Designing a minibinder for a Flavobacteriales SH3 domain-containing protein

The binder covered a tryptophan-rich surface on an SH3 domain-containing protein from Flavobacteriales, made of several strands and the loops around them, with many glutamates and lysines along its edges. The binder itself was a helical protein of 93 residues. All structures and binding outcomes described here are computational predictions, and none was measured in an assay.

Target sequence: MKIKLLKILEDYKTKYENPMVLNIGEKVKLGQEEKEEKWKGWIWAESATNQGWVPIQILALGEDNKTATILEFYSSKELNVKKGDLVEKIKSLNGWTWVKNLKTGNEGWIPDEIIG

Starting binder sequence: MTEEEREEAEMVRAMKPFLTEEERAELEAAEAAGSKSDLALLAYNVFKRLSRELEGASPAERELMRLMIPYLGRNVPGAPAHYLLNRTARRLQ

Here is the predicted structure of the unmutated complex.
Amino acid sequence: MKIKLLKILEDYKTKYENPMVLNIGEKVKLGQEEKEEKWKGWIWAESATNQGWVPIQILALGEDNKTATILEFYSSKELNVKKGDLVEKIKSLNGWTWVKNLKTGNEGWIPDEIIG
Amino acid sequence: MTEEEREEAEMVRAMKPFLTEEERAELEAAEAAGSKSDLALLAYNVFKRLSRELEGASPAERELMRLMIPYLGRNVPGAPAHYLLNRTARRLQ
């Protein structure tokens, strides 16, 4: 089947070193959801070791919506890209796309707005 | 005291004069609970609020936001936060 190739329209450089990593079966405590339309589908989650914004699609919500179990491996890792780069689209969630840079093999999230 | 603990304490001290009454109550609750998660979320929400009005922000508010970026980058992973921090850092240049 065809590989979905996307062209990067704008440089994106993350400065953040400590991605959140969540493994299948981990339990998290939930906090607020992002309210802005741009960020619908992101919710605050606290694990045993860190906290941050996660996509709701990876969560099995507990009965009272205060806790959840992680359904699939998630990393918040972002990818540094430059205008004109070609990347393979792997999956998209809530305004972000996990891509693979075909030149380097590196993977990570980039914001949808910089993709052509 | 670790470098990370010192950075957090400095950020909290610098942030206090700019908090709304509700945000100050949230800070007090987070400190009483010892909740790093609640503090991180509060800091993110304060930063987001300040960033919406960045064009008219005072030099002190801009300096606070610069101080907050390293803390938030370390303690608030996830696409909404990192996107906000990246775009705001460029606007603070």

In the starting model, the binder's third helix lay across target Trp44 and Trp53. The loop after its fourth helix ran along target Gln51 to Trp53, and its fifth helix met target Trp39, Trp42 and Trp96. Each variant made one replacement in the working design, meaning the best binder up to that point, and was compared with it.

With A79Y installed, the design was predicted to be an inferior binder. Ala79, at the start of the binder's fifth helix, rested against target Trp42 and Trp96. Tyrosine touched the same rings without finding a new partner, and binder Tyr83 lost its contact with target Lys38. The site probably had too little room for an aromatic side chain.

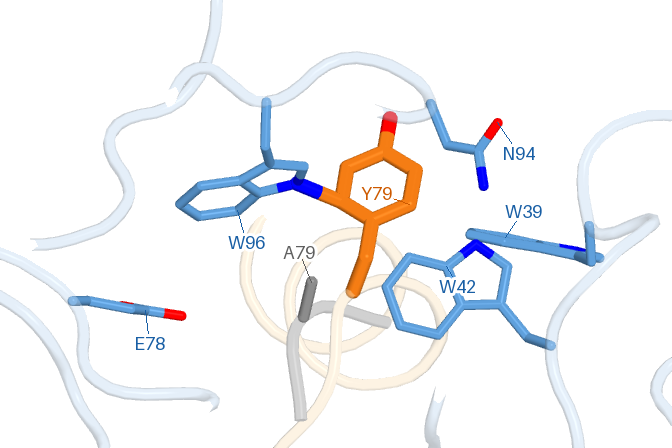
The A79Y site near target Trp42 and Trp96, with the old side chain in gray, the new one in orange and target residues in blue. In every panel, a dashed line is a polar contact in that particular model; the text follows the consensus of the predictions, so the two can differ.

When R87H was made, predicted binding was essentially untouched. Neither arginine nor histidine at this fifth-helix position kept a lasting contact with the target, which probably explains the indifference. A backbone hydrogen bond appeared between binder Val76 and target Tyr16, but the replacement was not kept.

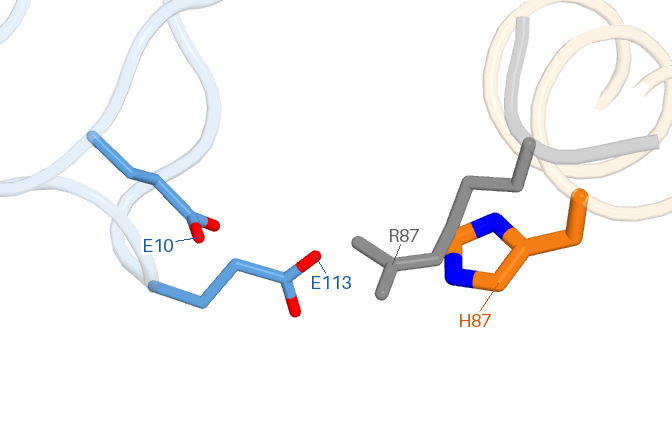
R87H on the binder, shown with target Glu10 and Glu113.

The modelled grip of the G73E variant neither tightened nor loosened. Gly73, in the binder's fourth helix, only grazed target Tyr16, while glutamate leaned against target Lys15. Although their charges were opposite, no salt bridge appeared, and the working design kept its glycine.

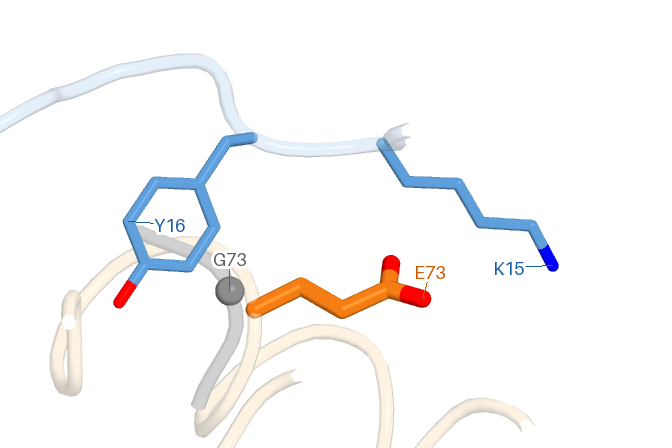
G73E on the binder, beside target Lys15 and Tyr16.

The S37W variant's predicted engagement with the target faded sharply. Ser37, in the binder's third helix, had hydrogen-bonded to target Trp44 and Glu46 while fitting against Glu46 and Gln51. The tryptophan could not be placed reliably, so there were no new contacts to interpret. A plausible cause was a large ring forced into a spot suited to a small hydroxyl.

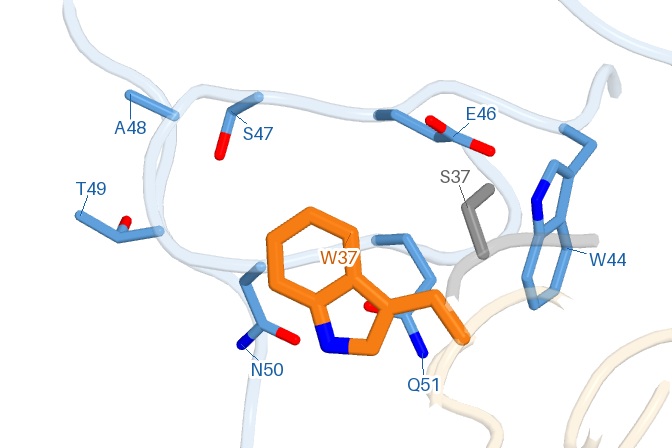
S37W on the binder, with target Trp44, Glu46 and Gln51.

The computed interaction between the target and the P77H variant was largely unaffected. Pro77, in the binder's loop, lay against target Met20, Gln51 and Gly52 and shared a backbone hydrogen bond with Trp53. Histidine kept the Met20 and Trp53 contacts and added hydrogen bonds to target Asn50 and the backbones of Asn18 and Gln51. These may only have repaid the cost of taking a polar ring out of water and losing proline's rigidity. Proline stayed.

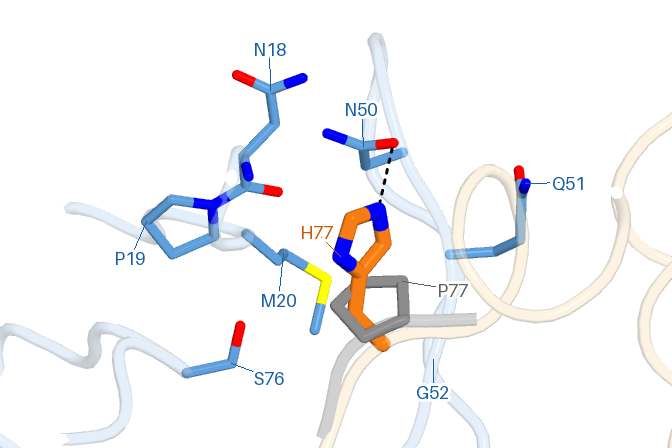
P77H on the binder, among target Asn18, Met20, Asn50 and Gln51.

With R87E installed, the design came out as an equivalent binder in the prediction. Glutamate, like the arginine before it, found no stable partner on the target. Contacts appeared elsewhere, including hydrogen bonds from binder Tyr83 to target Lys38 and from the backbone of binder Arg74 to target Asn18. They brought no clear advantage, and the charge reversal was dropped.

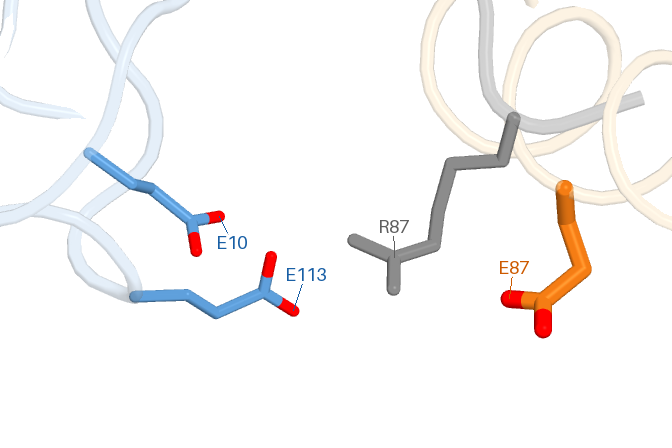
R87E on the binder, shown with target Glu10 and Glu113.

Once H82N was made, predicted binding improved. His82, in the binder's fifth helix, had touched target Tyr16 and Glu78 and hydrogen-bonded to the latter. Asparagine preserved all of this and added hydrogen bonds to target Tyr12 and the backbone of Lys15. Its compact amide, both a donor and an acceptor, seemed to suit this polar edge better than the ring did. H82N became part of the working design.

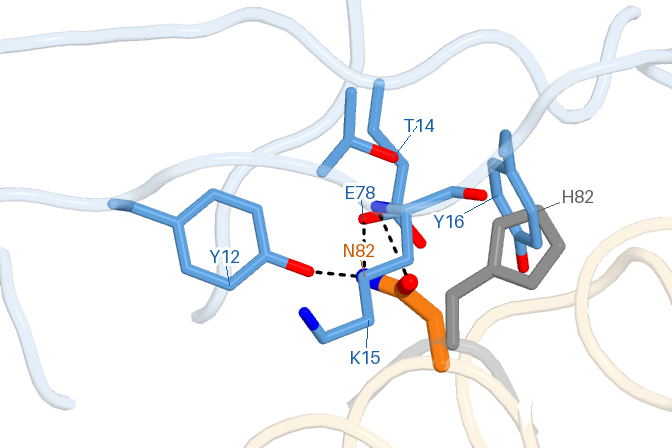
H82N on the binder, with target Tyr12, Lys15, Tyr16 and Glu78.

The grip of the S37E variant loosened in the model. Glutamate still touched target Glu46 and Gln51, but serine's hydrogen bonds to Trp44 and Glu46 were gone. Both the new carboxylate and binder Asp38 now sat close to target Glu46, so repulsion between negative charges probably added to the loss.

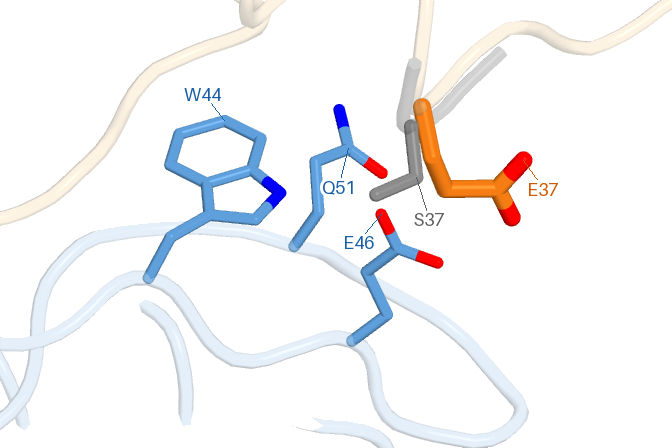
S37E on the binder, beside target Trp44, Glu46 and Gln51.

The A79V variant's engagement was predicted to fade greatly. In the working design, Ala79 sat against target Trp42 and Trp96 and also made a backbone hydrogen bond to target Tyr16. Valine kept the ring contacts and reached target Trp109, but lost that bond. Taken with the tyrosine result, this suggested that extra bulk disturbed the seating of the helix, even when it added hydrophobic contact.

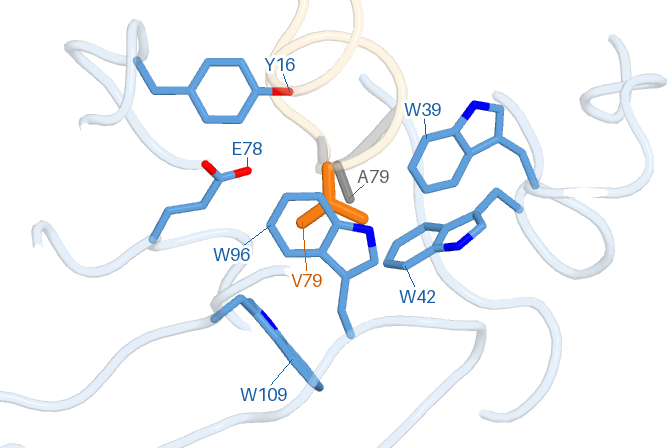
A79V on the binder, among target Tyr16, Trp42, Trp96 and Trp109.

The modelled interaction between the target and the Y44V variant suffered badly. Tyr44, in the binder's third helix, had lain against target Trp53 and Glu34 and hydrogen-bonded to the glutamate. Valine, which is short and has no hydroxyl, merely brushed target Trp44 and Trp53. New contacts elsewhere, including a salt bridge from binder Arg87 to target Glu113, did not compensate.

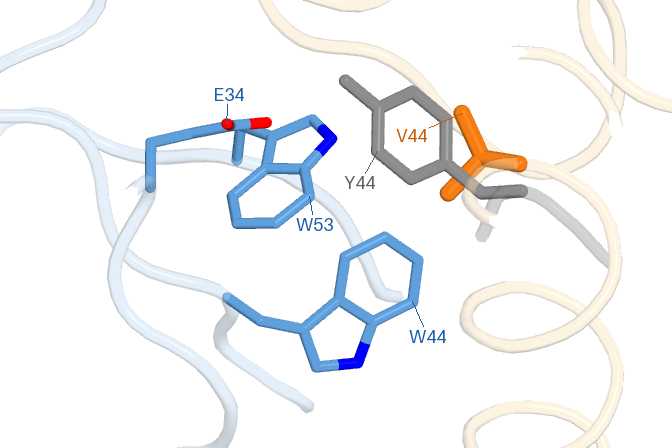
Y44V on the binder, with target Glu34, Trp44 and Trp53.

With Y83L installed, the design was expected to be a poorer binder. Tyr83, in the binder's fifth helix, had rested on target Lys38 and Trp39. Leucine kept Trp39 but exchanged Lys38 for target Trp96, Pro111 and Glu113, while binder Arg87 formed salt bridges with target Glu10 and Glu113. The contacts alone did not explain the decline, though a flat ring may have suited the target's Lys38 and Trp39 loop better.

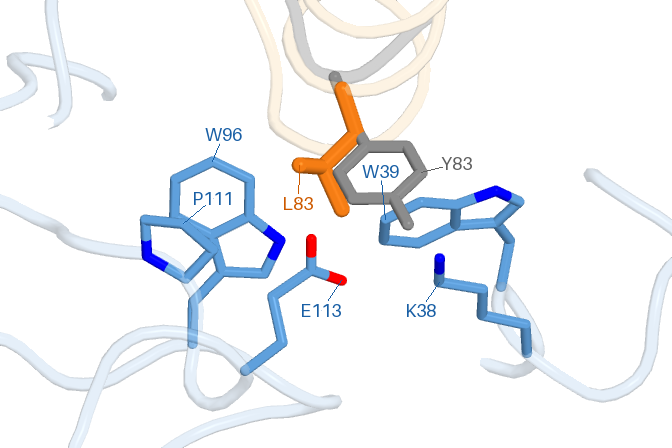
Y83L on the binder, among target Lys38, Trp39, Trp96, Pro111 and Glu113.

When Y44Q was made, computed binding was compromised. Glutamine still lay against target Trp53, but it lost tyrosine's packing and hydrogen bond with target Glu34. The penalty was smaller than with valine, consistent with a longer side chain preserving part of the tyrosine's job.

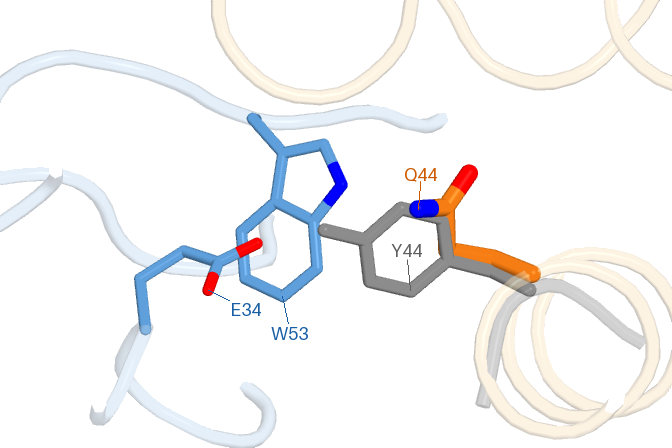
Y44Q on the binder, beside target Glu34 and Trp53.

S37W was tried again, now alongside H82N, and the predicted grip loosened drastically. This time tryptophan could be placed against target Glu46 and Gln51, though without serine's hydrogen bonds. Binder Ala40, a helical turn away, also lost contact with target Trp44 and Gln51, suggesting that the ring propped this end of the helix off the surface.

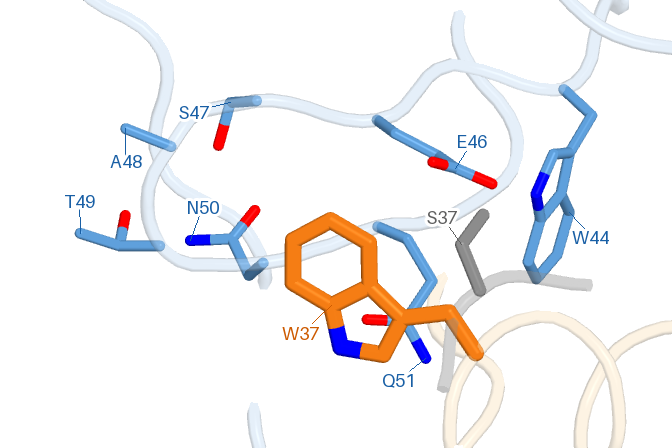
S37W on the binder, shown with target Trp44 and the stretch from Glu46 to Gln51.

The L41A variant's engagement faded in the prediction. Leu41, in the binder's third helix, had spanned target Gln32, Trp44 and Trp53, whereas alanine reached only Trp44. Trimming the side chain probably left part of this aromatic surface poorly covered.

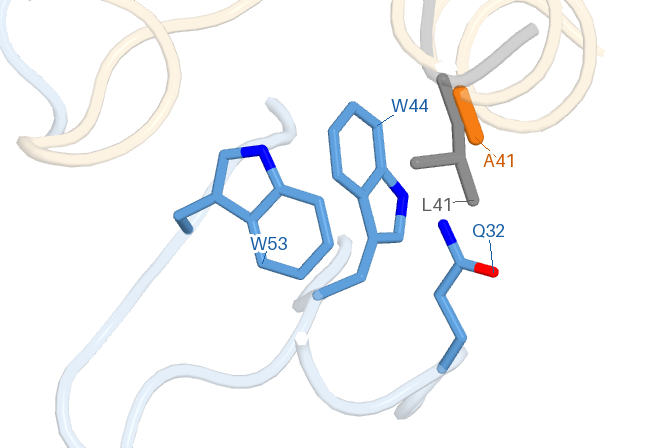
L41A on the binder, with target Gln32, Trp44 and Trp53.

The predicted interaction between the target and the V76A variant was about the same. Alanine at this binder loop position touched target Trp44 just as valine had, so the extra methyl groups appeared dispensable. Binder Lys48 gained a salt bridge to target Glu36, and binder Ala40 lost contact with target Gln51. The working design retained valine.

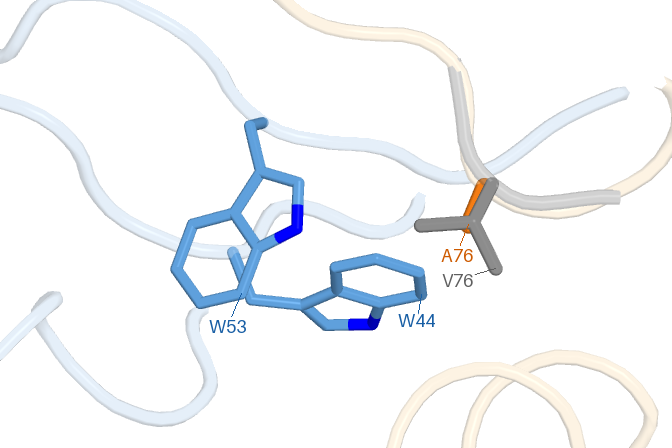
V76A on the binder, near target Trp44 and Trp53.

With P77S installed, the design was predicted to be a superior binder. Serine gave up proline's packing against target Gln51 and Gly52 but kept the Met20 contact and the backbone bond to Trp53. It added hydrogen bonds to target Ser76 and the backbones of Asn18 and Met20, plus a backbone-to-backbone bond with Gln51. Histidine had also bonded to Asn18 and Gln51 without benefit, so the advantage may have come from a small hydroxyl fitting closely by target Met20 and Ser76. Elsewhere, binder Asn86 gained a hydrogen bond to the backbone of target Lys15, while binder Ser37 lost its bond to target Glu46 and binder Ala40 its contact with target Gln51. P77S was carried forward.

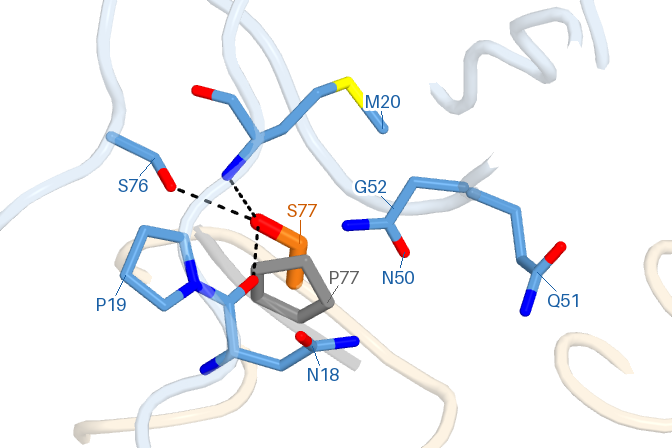
P77S on the binder, among target Asn18, Met20, Gln51 and Ser76.

The best design overall was H82N/P77S, which had a confidently modelled interface and was predicted to bind far better than the starting binder.

Final binder sequence: MTEEEREEAEMVRAMKPFLTEEERAELEAAEAAGSKSDLALLAYNVFKRLSRELEGASPAERELMRLMIPYLGRNVSGAPANYLLNRTARRLQ

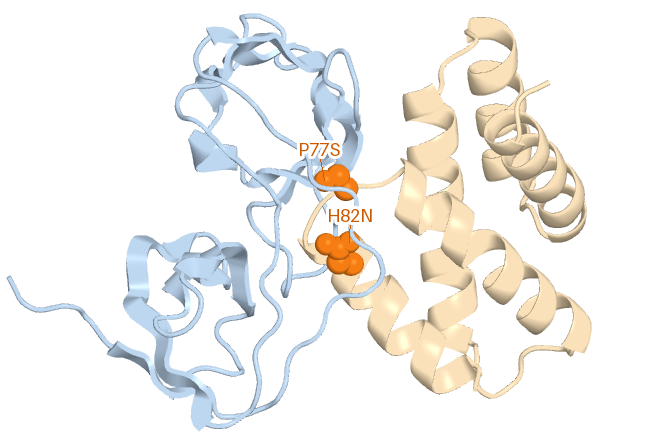
The final complex, with the target in pale blue, the binder in pale orange and the H82N/P77S side chains as orange spheres.

Taken together, the predictions favored a binder that covered the target's tryptophans with side chains sized to each spot. On the binder, that meant leucine at 41, tyrosine at 44 to reach both target Trp53 and Glu34, tyrosine at 83, and a small alanine at 79. Binder Pro80 also nestled among the tryptophans, and binder Lys48 paired with target Glu34 and Glu36, although neither was tested by replacement.

At the polar sites, the predictions favored compact hydrogen-bonding residues: binder Ser37 against target Trp44, binder Ser77 against the target's loop backbone, and binder Asn82 against target Glu78. The asparagine's bonds to target Tyr12 and Lys15 were absent from the final model, making Glu78 its more consistent partner. Binder positions 73, 76 and 87 tolerated the replacements tried without gaining from them. The models argued against adding bulk at 37 or 79, placing negative charge beside target Glu46, shortening Leu41, or giving up the tyrosine at 44 or 83, even where a replacement created new contacts.